Designing a minibinder for a DUF3127 domain-containing protein

The starting design is a helical minibinder of 93 residues, set against the strands of a DUF3127 domain-containing protein from unclassified Flavobacteriales.

Target sequence: MKTLSIEGILIQKNEIENIKNKEGKTWLKQTFLIDIETEYNSRICFQLFGEEKVKLLEGYELGDKIEVFFNISSREYQSRYYHNIDAWKITHTNLNESKDNTQQSEAPQTEDSLPF

Starting design: SLIRRQIEETLDNMVKLFREVVPVAPGKEEELKRLFRRAAREESAAVAVDLLVEEFKDDPEVSEEQIEQSIQGVNVMDAAFADLVELLERLNQ

This is the structural model for those sequences.
Amino acid sequence: MKTLSIEGILIQKNEIENIKNKEGKTWLKQTFLIDIETEYNSRICFQLFGEEKVKLLEGYELGDKIEVFFNISSREYQSRYYHNIDAWKITHTNLNESKDNTQQSEAPQTEDSLPF
Amino acid sequence: SLIRRQIEETLDNMVKLFREVVPVAPGKEEELKRLFRRAAREESAAVAVDLLVEEFKDDPEVSEEQIEQSIQGVNVMDAAFADLVELLERLNQ
Repeated sequence: MKTLSIEGILIQKNEIENIKNKEGKTWLKQTFLIDIETEYNSRICFQLFGEEKVKLLEGYELGDKIEVFFNISSREYQSRYYHNIDAWKITHTNLNESKDNTQQSEAPQTEDSLPF
Repeated sequence: SLIRRQIEETLDNMVKLFREVVPVAPGKEEELKRLFRRAAREESAAVAVDLLVEEFKDDPEVSEEQIEQSIQGVNVMDAAFADLVELLERLNQ
């Protein structure tokens, strides 16, 4: 399956949603925005779902130029389509051309390809 | 009433959306609707997850991660849950 990714400037890291069950186990969800620098409709909001995914953003600061790898999906509800844009990998664009591209460009994804 | 019909339609949709993620045995639909109503009255999706985890604790085909994904990881379920909360608030007015 073809890998989807896009480059942009990290412009917003939204608050982490942190919910504990009665046994103290938590799940995490976070959204963030990048600016792809087009003249119109240039902002994309990605979702990170789960503790492992939320940690992907910890190494990045606003203003970083990043490449975000994601899955997209849609479902209909009341004659409208609702979309998920689920990020599963983030890399620095400039720093990653020589090292991280070797590691990640063809990596098969098991847990990052979760269906809806 | 119109609001009550809308609540039932929303619950039907939520059960359908939930089943697309969680392998639910036949015959659980009314129990799911009761749990969704209860969570929506508390206005808390976290309560929905807790109630569903308890409901499916003995089902080996259902994991906590599947339930969490269905309720908290899917944007359409967020929209349906918000609709249910709004409808229940309107019913109580």

Binder helices 3 and 4 lie along the target's Ile19, Asn21, Trp27 and Phe49. Helix 5 hydrogen-bonds to target His83 and Asn84 and covers Tyr77 and Tyr82, while helix 1 reaches target Arg75 and Tyr77. Nothing here is measured: the structures are computed, and each effect on binding is a judgment drawn from the modelled interface. Mutations always refer to the binder.

1. What does D83Q do in helix 5? It ranks far below the starting design, which remains the current lead. Binder Asp83 rests against target Tyr77 and hydrogen-bonds to it, whereas the glutamine variant cannot be placed reliably on the target. A short, charged carboxylate may suit the tyrosine hydroxyl better than a longer, neutral amide.

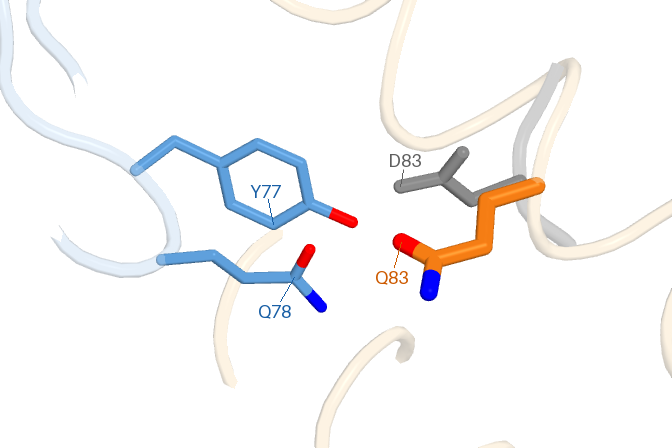
D83Q laid onto the earlier design's pose near target Tyr77 and Gln78, with the old side chain in gray, the new one in orange and target residues in blue. Here and below, any dashes link polar atoms that lie close in one sampled model; the text counts only contacts that most of the models share.

2. How do E54Q, Q69V, N75S and A80Y fare together? They underperform badly in silico and are dropped. In the current lead, binder Glu54 pairs with target Lys22, Gln69 touches target Phe49, Asn75 hydrogen-bonds to target His83 and Asn84, and Ala80 lies against target Tyr77. The variant has no dependable pose, and the blame cannot be assigned to any one mutation.

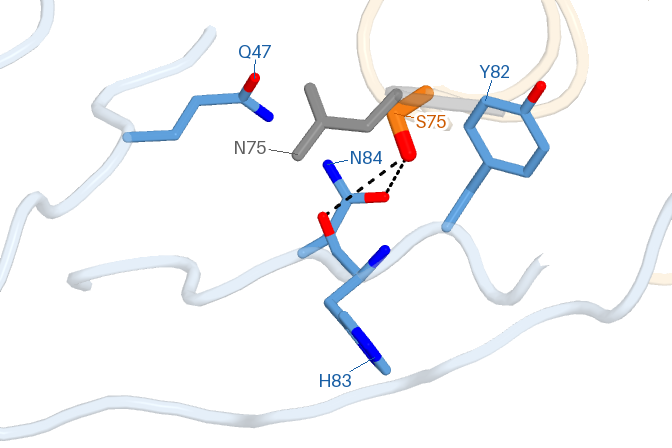
N75S with target Gln47, Tyr82, His83 and Asn84.

3. What about Q69L alone, in helix 4? It is predicted to impair binding severely and is not kept. Binder Gln69 lies against target Phe49, which would seem a natural partner for leucine, yet the variant's placement is uncertain. The position may need a polar side chain, though the contacts do not show why.

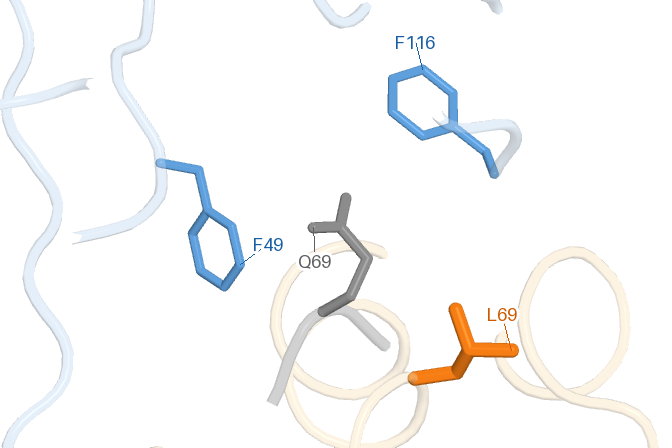
Q69L overlaid on the earlier design's pose, with target Phe49 and Phe116.

4. How does helix 4 respond to E68Y? The variant ranks about level with the current lead, so Glu68 stays. The glutamate touches target Trp27, and the tyrosine keeps that contact while also reaching target Ile19. The extra nonpolar contact brings no evident advantage.

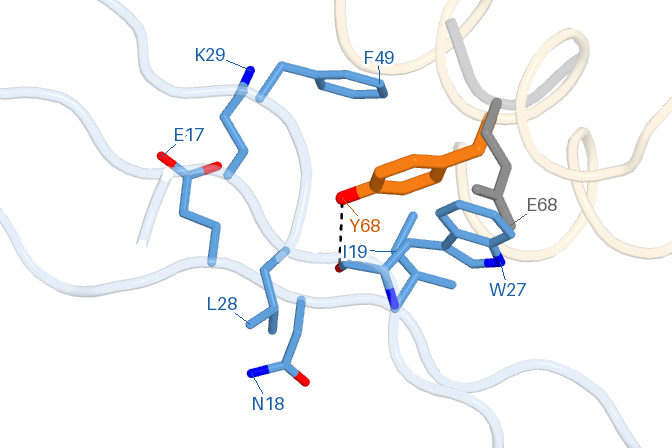
E68Y among target residues including Ile19, Trp27 and Phe49.

5. What follows from N75H, at the start of helix 5? It ranks lower and is set aside. Binder Asn75 hydrogen-bonds through its side chain to the backbone of target His83, and through its own backbone to target Asn84. Histidine yields no trustworthy pose, perhaps because a rigid ring fits poorly so close to the strand.

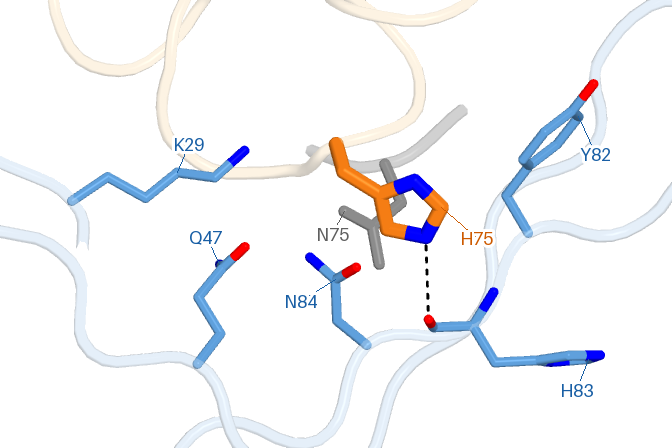
N75H with target Lys29, Gln47, Tyr82, His83 and Asn84.

6. How does N13H in helix 1 compare? It underperforms by a wide margin in silico, and Asn13 is retained. That asparagine sits against target Tyr77, a ring also contacted by binder helix 5. Histidine might crowd this shared space, but with no reliable model of the variant's complex, that remains a guess.

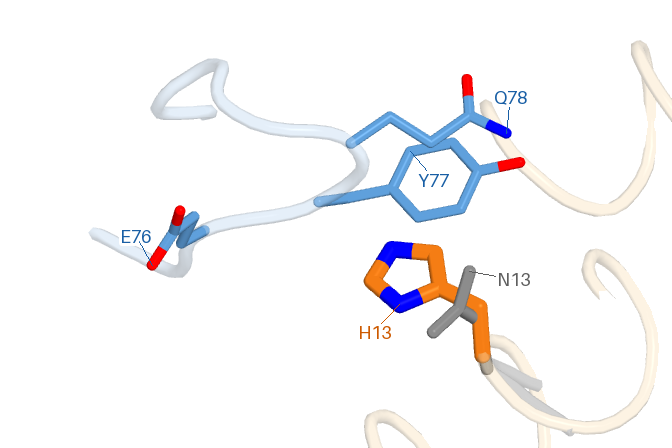
N13H laid onto the earlier design's pose beside target Glu76, Tyr77 and Gln78.

7. What is the effect of Q72L in helix 4? It is predicted to improve binding greatly and becomes the current lead. Binder Gln72 touches target Ile19 and Phe49 and makes a backbone hydrogen bond to target Lys29. Leucine preserves all of this and adds target Trp27, probably suiting this hydrophobic patch better than an amide, which is costly to remove from water. Elsewhere, binder Val49 meets target Trp27, Ala46 meets target Asn21, and Glu42 gains a salt bridge to target Lys22.

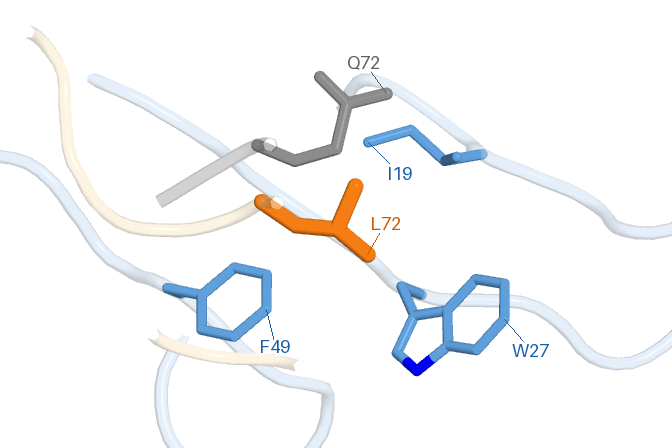
Q72L with target Ile19, Trp27 and Phe49.

8. With Leu72 in place, what does V21D do in helix 1? It outperforms the current lead in silico and is carried forward. Valine only grazes target Arg75, while aspartate forms a salt bridge with it. The gain likely comes from offering the arginine another negative charge next to binder Glu20.

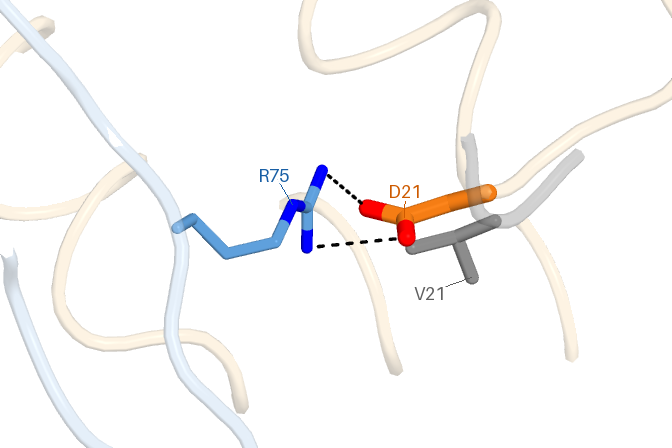
V21D beside target Arg75.

9. Where does the combination of E31T, Q69E, G73N and V74Q rank? It ranks higher, and all four mutations enter the current lead. At the end of helix 4, Asn73 keeps glycine's backbone hydrogen bonds to target Gln47 and Asn84, adds side-chain bonds to target Gln47 and Asp86, and touches target Phe49. In the following loop, Gln74 hydrogen-bonds to target Arg75, which valine scarcely reaches. Binder Asn75 also gains a bond to target Gln47. Position 69 gives up target Phe49 and puts a negative charge near target Asp86, while position 31 in helix 2 has no lasting contact either way. The new hydrogen bonds plausibly drive the gain, but none of these mutations is tested alone.

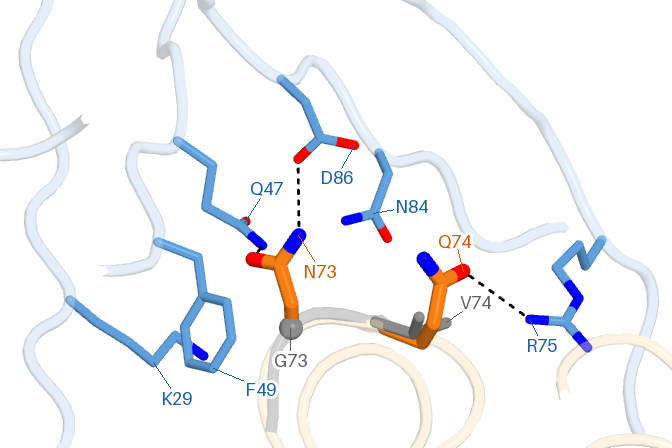
G73N and V74Q with target Lys29, Gln47, Phe49, Arg75, Asn84 and Asp86.

10. What happens with V76E in helix 5? It is predicted to impair binding, so Val76 stays. Valine nestles among target Arg75, Tyr77 and Tyr82. Glutamate gains a salt bridge to that arginine but loses Tyr77, and binder Gln74 loses its hydrogen bond to the arginine. The new charge pair apparently fails to repay those losses.

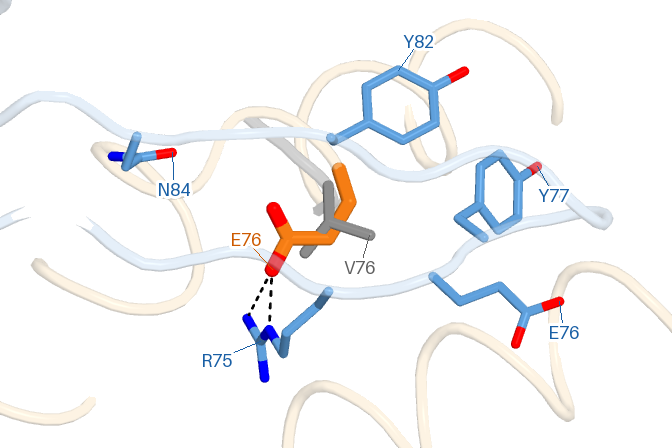
V76E with target Arg75, Glu76, Tyr77, Tyr82 and Asn84.

11. How does L72K fare in helix 4? It underperforms in silico, and leucine is kept. Lysine forms a salt bridge with target Glu17 and still touches target Ile19, but leaves Trp27 and Phe49. Binder helix 3 also loses contacts with target Asn21 and Trp27. Taken with the glutamine of the starting design, this suggests that the patch prefers a nonpolar partner.

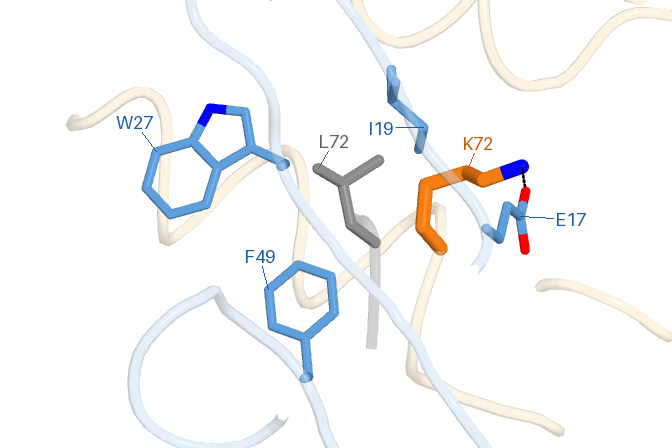
L72K with target Glu17, Ile19, Trp27 and Phe49.

12. What comes of V49M in helix 3? Predicted binding is essentially unchanged, and Val49 remains. Both side chains lean on target Trp27, and the longer methionine finds no additional partner.

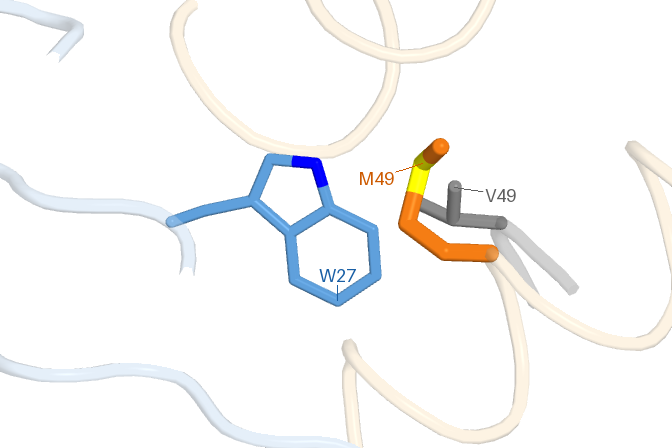
V49M beside target Trp27.

13. How does N75Q compare with the current lead? It performs comparably in silico and is not adopted. Glutamine keeps the hydrogen bond to target Gln47 and the backbone bond to target Asn84, but only rests against target His83 and Asn84 where asparagine's side chain hydrogen-bonds to them. A flexible amide may be easier to accommodate than histidine, although histidine is tested in an earlier design.

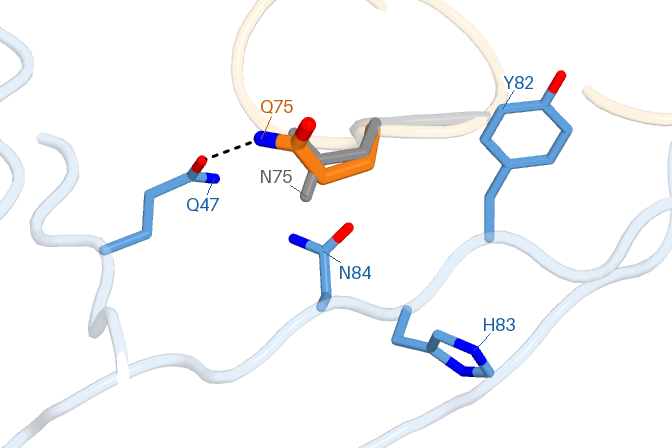
N75Q with target Gln47, Tyr82, His83 and Asn84.

14. What do L17Q, L72K, N75S and A80Y do as a set? The variant ranks far lower and is discarded. In the current lead, the backbone of binder Leu17 hydrogen-bonds to target Arg75, Leu72 covers the hydrophobic patch, Asn75 bonds to the target's strands, and Ala80 touches target Tyr77. No convincing pose emerges for the variant. L72K is unfavorable alone and probably contributes, but the shares of the others are unknown.

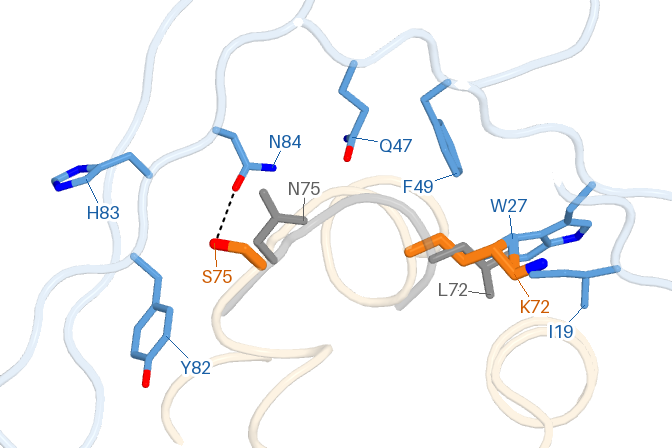
L72K and N75S among target residues including Ile19, Trp27, Phe49, His83 and Asn84.

15. What is the result of E20Y in helix 1? It ranks about the same, so the current lead keeps Glu20. Tyrosine trades the salt bridge with target Arg75 for packing against it, and binder Leu17 and Gln74 likewise shift from hydrogen bonding to packing. Aromatic rings can pair well with arginine, which may offset the lost polar contacts.

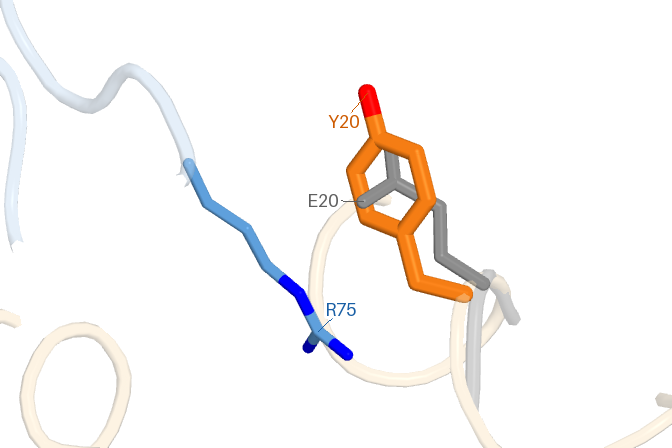
E20Y beside target Arg75.

16. How does helix 5 take A80W? The mutation is predicted to impair binding sharply and is rejected. Alanine and tryptophan both touch target Tyr77, but in the variant binder Asn75 loses its hydrogen bond to target Gln47. The bulky ring may nudge the helix out of position, though this modest change in contacts does not fully explain so large a drop.

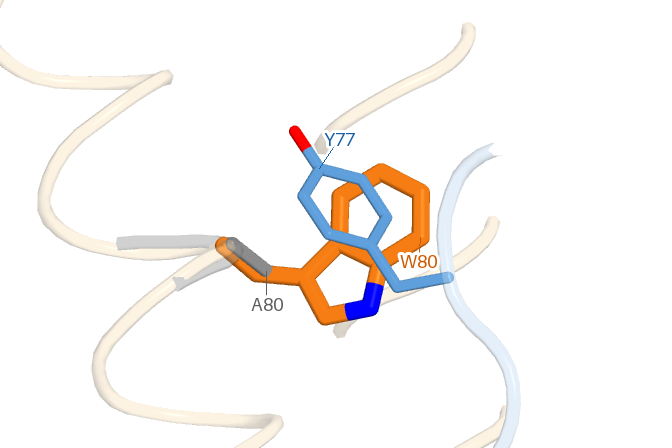
A80W beside target Tyr77.

The best design overall comes from trial 9 and carries V21D, E31T, Q69E, Q72L, G73N and V74Q. It ranks far higher than the start, and its interface is predicted with confidence.

Final design: SLIRRQIEETLDNMVKLFREDVPVAPGKEETLKRLFRRAAREESAAVAVDLLVEEFKDDPEVSEEQIEESILNQNVMDAAFADLVELLERLNQ

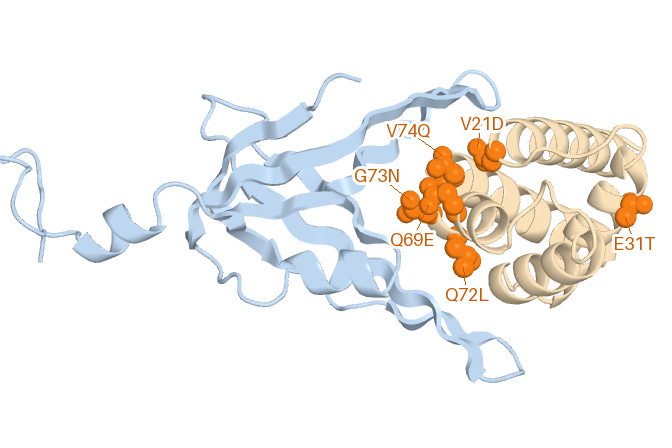
The whole final complex, with the target in pale blue, the binder in pale orange and side chains that differ from the start as orange spheres.

What does this target want from a binder? The predictions favor a hydrophobic side chain at binder position 72, facing target Ile19, Trp27 and Phe49, where leucine ranks above both glutamine and lysine. Next to it, they favor a design with amides at positions 73 to 75 that hydrogen-bond to target Gln47, Arg75, His83, Asn84 and Asp86, although Asn73 and Gln74 are supported only as part of a group. Target Arg75 is well served by aspartate at binder position 21, while position 20 accepts glutamate or tyrosine. Around target Tyr77, the preference is for the binder's compact Asn13, Val76, Ala80 and Asp83.

The predictions disfavor bulk at binder position 80, histidine at 13 or 75, glutamine at 83 and leucine at 69. Larger side chains at 49 and 68 bring no clear benefit. They also argue against giving up contact with the target's aromatic rings to gain a salt bridge, a trade that ranks lower at both 72 and 76.